Supplementary Note: Sequential substitutions in a nanobody directed at a DUF4830 domain-containing protein

The target is a DUF4830 domain-containing protein from Pseudomonadota, and the sequence shown may be one domain of it: MKYLVATLLLMLLTSCASLPSPQQAAAADYGSYPSNYEQVVKAYYDNTLKDPSSAQYRDIALPKQFWLGNRFTGAQYGYMVCVTLNAKNSYGAYIGFQTDGLLIRDGVVIQYVPKGDWFGKQMC
The binder is a 121-residue nanobody, numbered sequentially along the chain, and its starting sequence is: QVQLVESGGGSVQAGGSLRLSCAASGVTFSDYILGWFRQAPGKQREFVAAISGRTGRTYYADSVKGRFTITRDNAKNTMYLQMDSLKPEDTAVYYCNAYRFRRGQPPSAYWGQGTQVTVSS

Predicted complex (target, then binder):
Amino acid sequence: MKYLVATLLLMLLTSCASLPSPQQAAAADYGSYPSNYEQVVKAYYDNTLKDPSSAQYRDIALPKQFWLGNRFTGAQYGYMVCVTLNAKNSYGAYIGFQTDGLLIRDGVVIQYVPKGDWFGKQMC
Amino acid sequence: QVQLVESGGGSVQAGGSLRLSCAASGVTFSDYILGWFRQAPGKQREFVAAISGRTGRTYYADSVKGRFTITRDNAKNTMYLQMDSLKPEDTAVYYCNAYRFRRGQPPSAYWGQGTQVTVSS
């Protein structure tokens, strides 16, 4: 039983993720370039917005190789698309244009970065 | 457990048609973005088509617009890709996919095993 407790404690300690060094990030696998990124972005918001028919897209930037993470979740590698859009909230009012980040890996959105803000750092 | 199973692949001459099916278990399509991707030998996997399970709106890669049609049948928990006017360039393994992302939840993404489509000239 003490080996089970020690093993569980060791697994908890080893579950803390390390952020990549610049060399590790440069060598990482970012997946396929999302050549149809505009359609991936629009499909994402069609599924997630309160009123997707109200969506107004001002800009959908070209995908850039990017990673996101923290010391608890580790790194996610993909292509960041910064998208500027406006849509109605649950009260039927437009919230104003904002720029979000969407991290795309192999054609799917794996992270949403509202207002481009990732733990206080502006990514878009 | 979630499973996606493709079927309907095969060989066809250029100009022909095929209909792919993706049968799902363990997911409710209305929560997901449903899609088809393809991978030719020596190439990266690329987007082909998507349909929002929530709204039914469809999205297509430029290379397949007007030739391919994605549909779903929520009652059968199955989506389809009708492929018309097939070209040798459409030769690939086709994968179905279902994914969603919700703030505060882990991402959920599922892939089928793939079905081969071969278009001969």
């Amino acid at each position: 039983m003490k080996y089970l407790v020690a093993t569980l404690l060791l697994m908890l300690l080893t579950s803390c993720a390390s952020l990549p060094s610049p060399q590790q990030a440069a060598a990482a696998d970012y997946g396929s370039y999302p050549s149809n990124y505009e359609q991936v972005v629009k499909a994402y918001y069609d599924n997630t917005l309160k009123d997707p028919s109200s969506a107004q897209y001002r800009d959908i930037a070209l995908p850039k190789q990017f990673w996101l993470g923290n010391r608890f979740t580790g790194a996610q590698y993909g292509y960041m698309v910064c998208v500027t859009l406006n849509a109605k909230n649950s009260y039927g009012a437009y919230i104003g244009f904002q720029t979000d980040g969407l991290l795309i890996r192999d054609g799917v959105v794996i992270q949403y970065v509202p207002k481009g803000d990732w733990f206080g750092k502006q990514m878009c | 457990q979630v499973q996606l199973v493709e079927s309907g692949g095969g060989s066809v001459q250029a100009g022909g048609s095929l209909r792919l099916s993706c049968a799902a278990s363990g997911v409710t399509f209305s929560d997901y973005i449903l899609g088809w991707f393809r991978q030719a030998p020596g190439k990266q996997r690329e987007f082909v088509a998507a349909i929002s399970g929530r709204t039914g709106r469809t999205y297509y890669a430029d290379s397949v617009k007007g030739r391919f049609t994605i549909t779903r049948d929520n009652a059968k928990n199955t989506m389809y890709l009708q492929m018309d006017s097939l070209k040798p360039e459409d030769t690939a393994v086709y994968y179905c996919n279902a994914y969603r992302f919700r703030r505060g939840q882990p991402p959920s993404a599922y892939w089928g095993q793939g079905t081969q489509v071969t278009v001969s000239s």

The modelled site on the target joins two surfaces. One is helical and largely polar, running from Gln39 to Asn47 and on to Pro52, with Asp46 supplying negative charge. The other is a strand, Val108 to Tyr112, rich in apolar and aromatic side chains. In the starting model the binder's first two CDRs and part of its framework face mainly the helical side, while CDR3 lies along the strand. Every structure and every verdict on binding below is computed; none is measured.

Each candidate carries one or two substitutions and is compared with the parent sequence, the best design at that point.

1. The first candidate is p.Ile33Leu/p.Arg102Tyr. In the parent sequence, CDR1 Ile33 sits against the target's Ala43 and Asn47, while CDR3 Arg102 has no steady partner. The candidate is expected to be a far weaker binder, and the parent sequence stands. The model does not settle on a reliable placement for it, so new contacts cannot be read and the loss cannot be assigned to either residue.

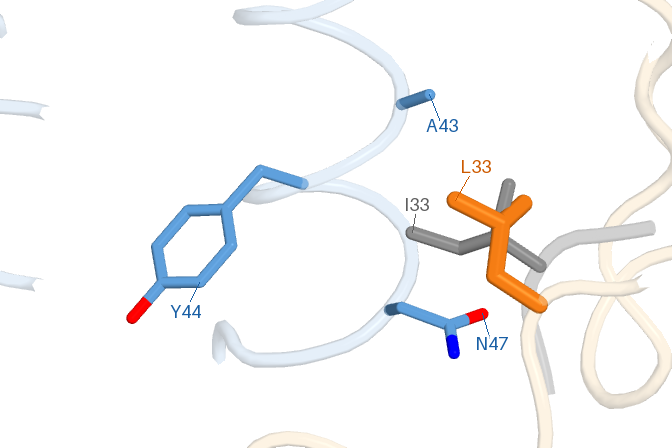
Close-up of p.Ile33Leu, with the old side chain gray, the new one orange and the target's Ala43, Tyr44 and Asn47 blue. Only one of the repeated predictions is pictured each time, with dashes for its possible hydrogen bonds; a bond that most other predictions lack is treated as absent in the text.

2. Next comes p.Tyr32Arg/p.Tyr99Phe. Tyr32, in CDR1, only grazes the target's Asn47; Tyr99, in CDR3, rests on the target's Val108 and Val109. This pair is expected to be a weaker binder and is not carried forward. Arg32 and Phe99 keep the same neighbors as the tyrosines they replace, so the contacts do not explain the drop.

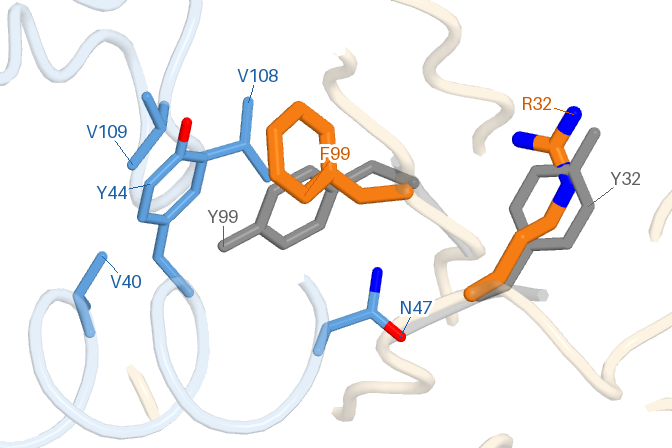
Close-up of p.Tyr99Phe and p.Tyr32Arg, with the target's Val40, Tyr44, Asn47, Val108 and Val109.

3. The candidate p.Ser52Lys/p.Phe101Val changes both sides of the interface. CDR2 Ser52 hydrogen-bonds to the target's Asp46, and CDR3 Phe101 lies across the target's Tyr44, Ile110, Gln111 and Tyr112. A far weaker binder is expected, so the parent sequence is kept. No dependable pose emerges. One possible reason is that valine offers less apolar surface to the strand than phenylalanine, though the pair leaves the two effects entangled.

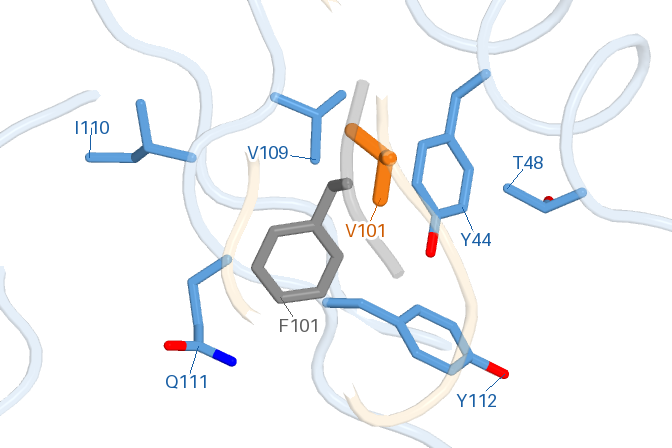
Close-up of p.Phe101Val, with the target's Tyr44, Thr48, Val109, Ile110, Gln111 and Tyr112.

4. Here the substitutions are p.Ser52Gly/p.Tyr99Arg. They replace the serine that hydrogen-bonds to the target's Asp46 and the tyrosine that covers the target's Val108 and Val109. The candidate is expected to be a far weaker binder; the parent sequence is unchanged. Its placement is too uncertain to give contacts. Arginine's charge is probably a poor match for two valines, but loss of the serine side chain may matter as well.

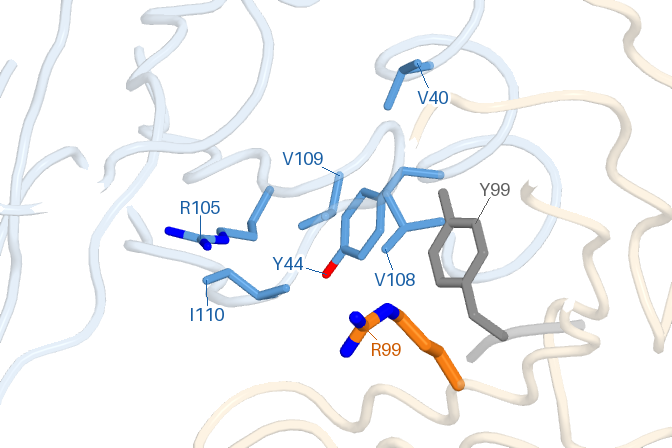
Close-up of p.Tyr99Arg, with the target's Val40, Tyr44, Arg105, Val108, Val109 and Ile110.

5. A single substitution, p.Ala109Asn, falls late in CDR3, where Ala109 has no steady contact with the target. It is expected to be a weaker binder than the parent sequence, which remains in place. Asn109 makes only a glancing contact with the target's Val108, and nothing in the contacts accounts for the loss.

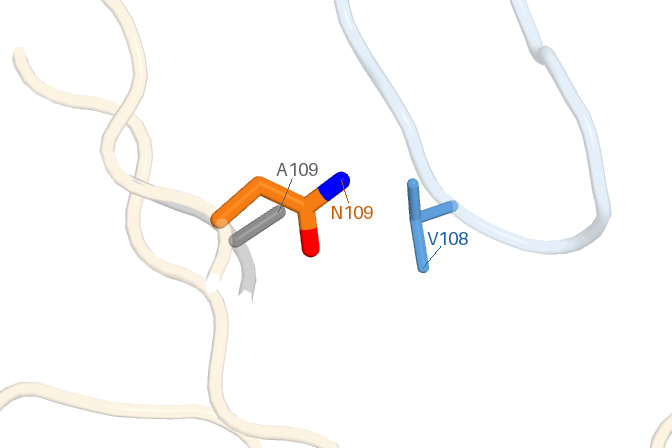
Close-up of p.Ala109Asn, with the target's Val108.

6. With p.Ser52His/p.Tyr99Asn, the residues exchanged are again the partner of the target's Asp46 and the one lying on the target's Val108 and Val109. The prediction is a far weaker binder, and neither substitution is retained. The modelled pose is unreliable. Asparagine is smaller and more polar than tyrosine and lacks its ring, which may leave the valines poorly covered; the share due to His52 is unknown.

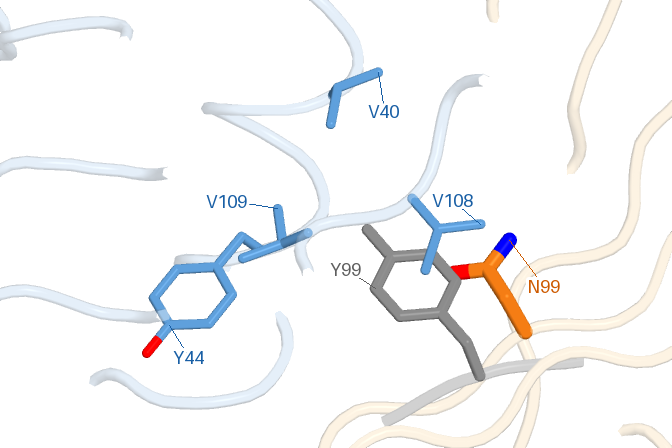
Close-up of p.Tyr99Asn, with the target's Val40, Tyr44, Val108 and Val109.

7. The candidate p.Tyr99Phe/p.Arg103Trp stays within CDR3. Tyr99 covers the target's Val108 and Val109, and Arg103 lightly brushes the target's Pro114. This is expected to be a far weaker binder, leaving the parent sequence as it was. No trustworthy placement is available to show what Phe99 or Trp103 touches, so the cause stays open.

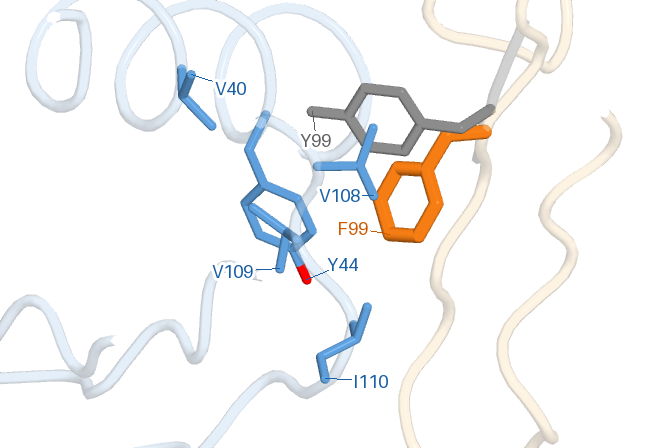
Close-up of p.Tyr99Phe, with the target's Val40, Tyr44, Val108, Val109 and Ile110.

8. Two lysines enter CDR3 in p.Tyr99Lys/p.Phe101Lys. The residues they replace cover much of the strand: Tyr99 meets the target's Val108 and Val109, and Phe101 meets Tyr44, Ile110, Gln111 and Tyr112. The pair is expected to be a far weaker binder and is set aside. The model finds no reliable pose. Two positive charges in place of aromatic rings probably suit this largely apolar surface badly.

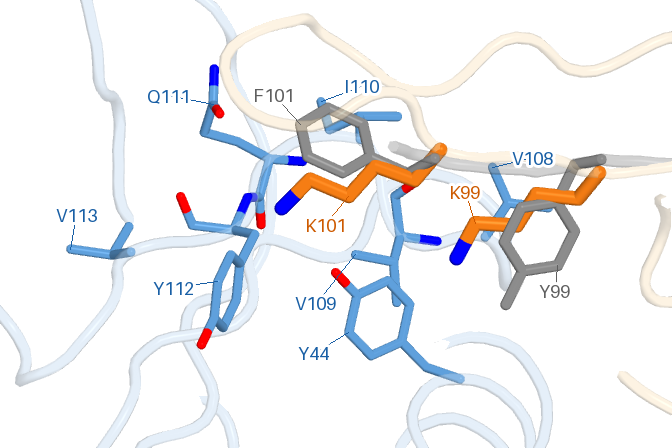
Close-up of p.Phe101Lys and p.Tyr99Lys, laid onto the earlier design's pose, with the target's Tyr44, Val108, Val109, Ile110, Gln111, Tyr112 and Val113.

9. In p.Asp31Thr, the residue replaced is in CDR1 and just reaches the target's Asn47. The candidate is expected to be a stronger binder, and Thr31 joins the parent sequence. The backbone at Thr31 now hydrogen-bonds to Asn47. Removing a negative charge from the neighborhood of the target's Asp46 may also help, and as the only substitution here, it carries the whole predicted gain.

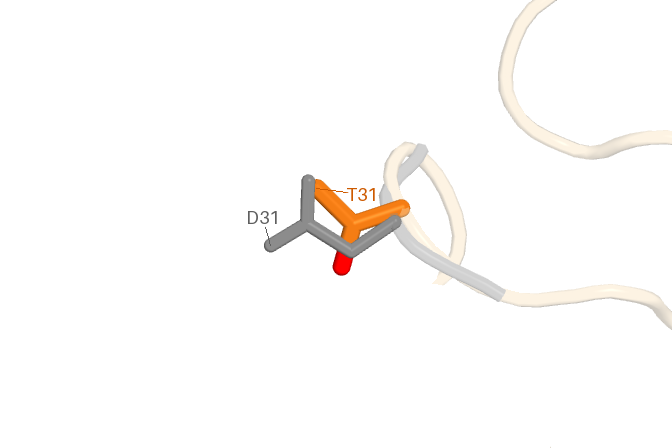
Close-up of p.Asp31Thr; no target residue is close enough to be drawn.

10. The substitution p.Ala109Asn is now tested beside Thr31. Ala109 still has no steady target contact. The candidate is expected to be a far weaker binder, so alanine stays. Asn109 again just reaches the target's Val108. Elsewhere, Tyr59 loses a hydrogen bond to the backbone of Lys42 and its packing against Asp46, while the backbone of Asp62 lets go of Asn36. These losses fit the verdict, but how position 109 would cause them is unclear.

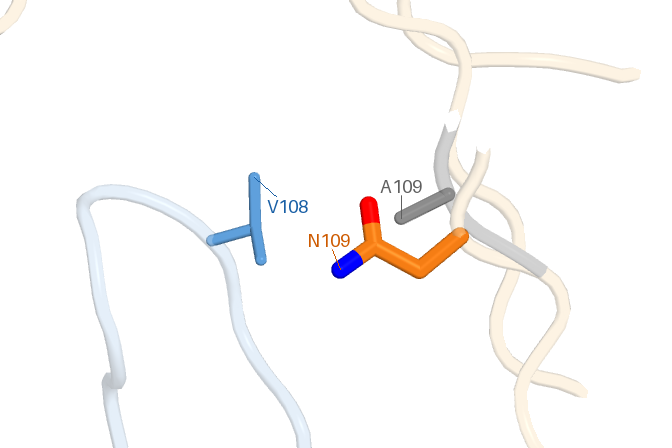
Close-up of p.Ala109Asn, with the target's Val108.

11. The candidate p.Phe101Tyr adds a hydroxyl to the ring that covers the target's Tyr44, Ile110, Gln111 and Tyr112. It is expected to bind about as well as the parent sequence, which keeps Phe101. Tyr101 holds the same packing and adds hydrogen bonds to Gln111 and to the backbone of Tyr112. The cost of drawing the hydroxyl out of water may offset those additions.

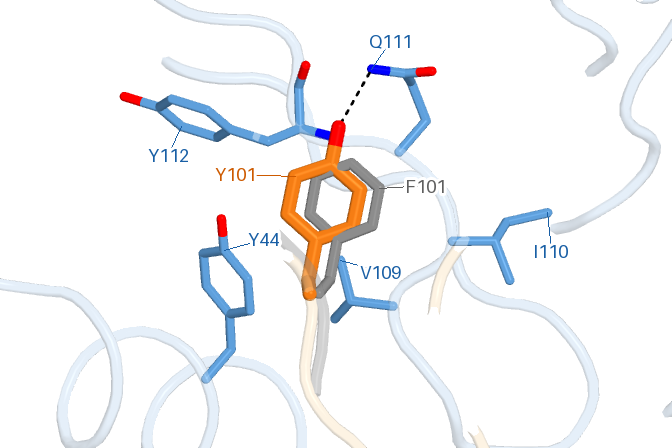
Close-up of p.Phe101Tyr, with the target's Tyr44, Val109, Ile110, Gln111 and Tyr112.

12. In p.Tyr32Leu/p.Arg57Tyr, the CDR1 tyrosine has only slight contact with the target's Asn47, whereas CDR2 Arg57 forms a salt bridge with the target's Asp46. A far weaker binder is expected, and the parent sequence goes on without either substitution. The new pose is not dependable. Neutral Tyr57 cannot replace the salt bridge, a likely contributor, although Leu32 is not tested separately.

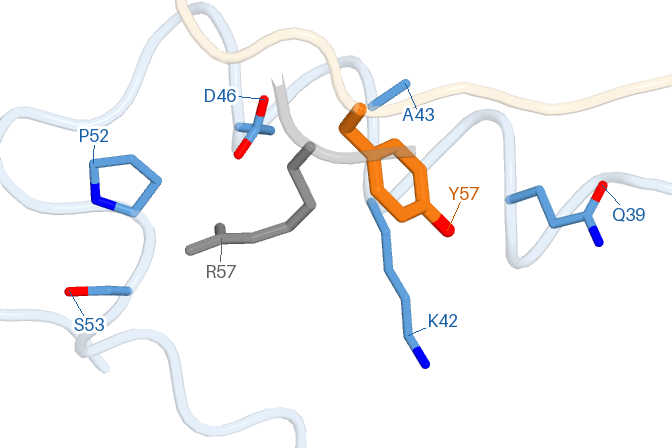
Close-up of p.Arg57Tyr, with the target's Gln39, Lys42, Ala43, Asp46, Pro52 and Ser53.

13. The candidate p.Arg103Pro/p.Pro107Leu reshapes CDR3. In the current parent sequence Arg103 lies against the target's Tyr112 and Pro114, and Pro107 hardly reaches Ile110. The pair is expected to be a stronger binder, and both substitutions are carried forward. Pro103 keeps Tyr112, while Leu107 now covers Val108 and Ile110. Arg102 gains a hydrogen bond to the backbone of Asn47 and contact with Thr48; Tyr59 loses its bond to the backbone of Lys42. Leucine's apolar side chain probably suits the strand, but the pair does not isolate its effect.

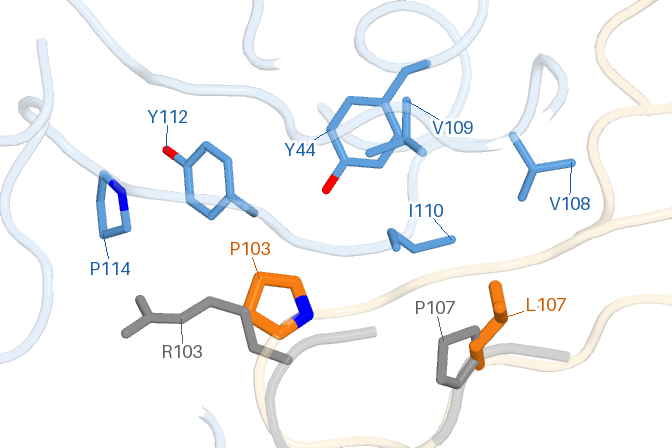
Close-up of p.Arg103Pro and p.Pro107Leu, with the target's Tyr44, Val108, Val109, Ile110, Tyr112 and Pro114.

14. Next, p.Phe101Val/p.Leu107Trp alters two strand-facing residues: Phe101, against the target's Tyr44, Ile110, Gln111 and Tyr112, and Leu107, against Val108 and Ile110. The candidate is expected to be a weaker binder, and the parent sequence holds. Val101 gains Val109 but loses Tyr112, and Trp107 keeps only Ile110. Arg102 also loses its hydrogen bonds to Asn47. Valine's smaller side chain may contribute, with Trp107's part unresolved.

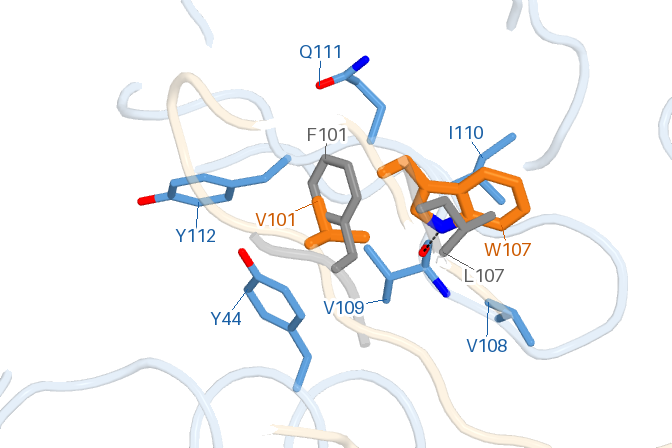
Close-up of p.Phe101Val and p.Leu107Trp, with the target's Tyr44, Val108, Val109, Ile110, Gln111 and Tyr112.

15. The substitutions in p.Gly53Met/p.Leu107Thr affect CDR2 Gly53, which has a marginal contact with the target's Asn47, and Leu107, which covers Val108 and Ile110. A far weaker binder is expected; both original residues remain. Met53 adds little contact. Thr107 hydrogen-bonds to the backbone of Val109 and Ile110 but loses Val108. Meanwhile Ile33 leaves Tyr44, and Phe47 leaves Gln39 and Val40. This lost packing may outweigh the new hydrogen bonds.

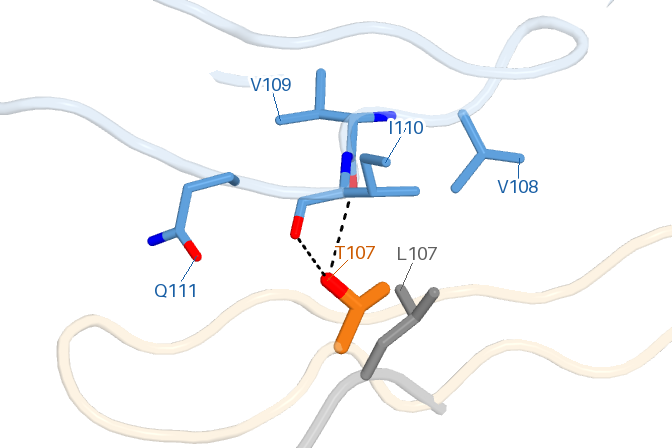
Close-up of p.Leu107Thr, with the target's Val108, Val109, Ile110 and Gln111.

16. The candidate p.Ser52Met/p.Tyr99Phe replaces the serine hydrogen-bonded to the target's Asp46 and the tyrosine resting on Val108 and Val109. It is expected to be a far weaker binder, and the parent sequence is retained. The model offers no firm placement. Methionine is a poor substitute for serine's hydrogen bond to an acid, which may be part of the cause.

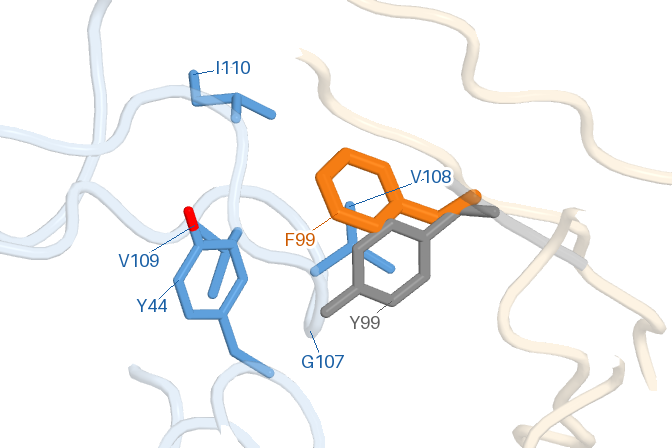
Close-up of p.Tyr99Phe, with the target's Tyr44, Gly107, Val108, Val109 and Ile110.

17. Now p.Phe101Val stands alone, replacing the ring that spans the target's Tyr44, Ile110, Gln111 and Tyr112. The result is expected to be a weaker binder, so Phe101 stays. Val101 packs only against Ile110, although its backbone hydrogen-bonds to Tyr44. Arg102 also loses its contacts with Asn47 and Thr48. The simplest reading is that valine is too small to cover this stretch of strand.

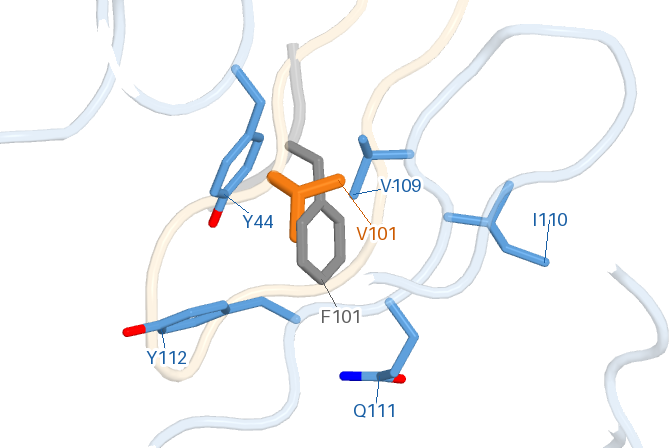
Close-up of p.Phe101Val, with the target's Tyr44, Val109, Ile110, Gln111 and Tyr112.

18. The candidate p.Phe101Leu/p.Ala109Asn pairs the residue covering the target's Tyr44, Ile110, Gln111 and Tyr112 with one that has no steady target contact. It is expected to be a stronger binder, and both substitutions enter the parent sequence. Leu101 keeps all four neighbors, adds Val109, and forms a backbone hydrogen bond to Tyr44. Asn109 now packs against Val108, and Ser52 also bonds to Asn47. Arg102 loses contacts with Asn47 and Thr48, and Leu107 loses Val108. Leucine is apolar and long enough to cover the strand, a plausible source of the gain, but neither substitution is isolated in this background.

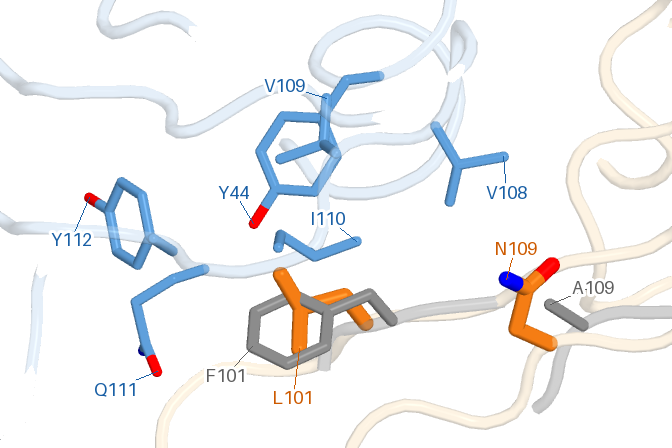
Close-up of p.Phe101Leu and p.Ala109Asn, with the target's Tyr44, Val108, Val109, Ile110, Gln111 and Tyr112.

The overall best design is therefore the last candidate, carrying Thr31, Leu101, Pro103, Leu107 and Asn109. It is expected to be a far stronger binder than the starting sequence, and its modelled interface is confident. Its sequence is: QVQLVESGGGSVQAGGSLRLSCAASGVTFSTYILGWFRQAPGKQREFVAAISGRTGRTYYADSVKGRFTITRDNAKNTMYLQMDSLKPEDTAVYYCNAYRLRPGQPLSNYWGQGTQVTVSS

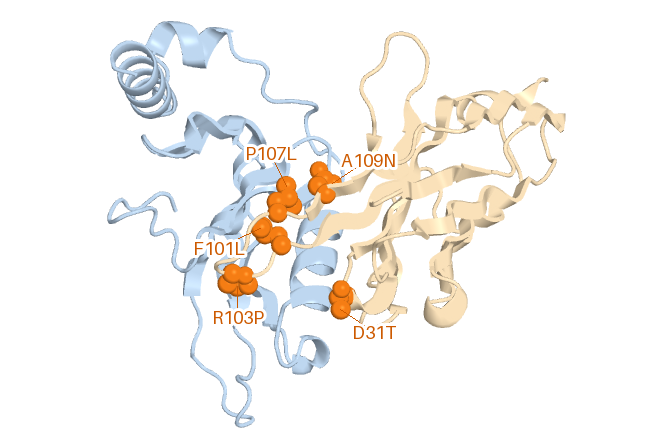
The whole final complex, with the target pale blue, the binder pale orange and the side chains that differ from the start shown as orange spheres.

What this target wants from a binder, as far as the predictions go, is a polar CDR2 against the helix and an apolar CDR3 against the strand. On the helical side they favor keeping Ser52, which hydrogen-bonds to the target's Asp46: lysine, glycine, histidine and methionine all appear in far weaker candidates, though always beside a second substitution. Arg57 suits the same acid, and its one replacement, tyrosine, also fares badly in a pair. Arg54, Thr55 and Tyr59 contribute further contacts but are never varied. At position 31, threonine is favored over aspartate, a result that stands on its own.

Along the strand, position 101 wants a side chain that is apolar over most of its surface and large enough to span Tyr44 to Tyr112. Phenylalanine and tyrosine are predicted to be equivalent, leucine belongs to a favored pair, and valine alone falls short. Tyr99 is best left in place over Val108 and Val109; arginine, asparagine, lysine and even phenylalanine occur only in weaker candidates, each time in company. Leucine at 107 is favored alongside Pro103, while tryptophan and threonine at 107 appear in weaker pairs.

Position 109 calls for caution: asparagine is unfavorable alone in two earlier backgrounds, yet part of the best design. The predictions advise against placing charge on the valine-rich strand, shrinking residue 101 to valine, or giving up the polar contacts to Asp46. They also suggest retesting a substitution when its surroundings change.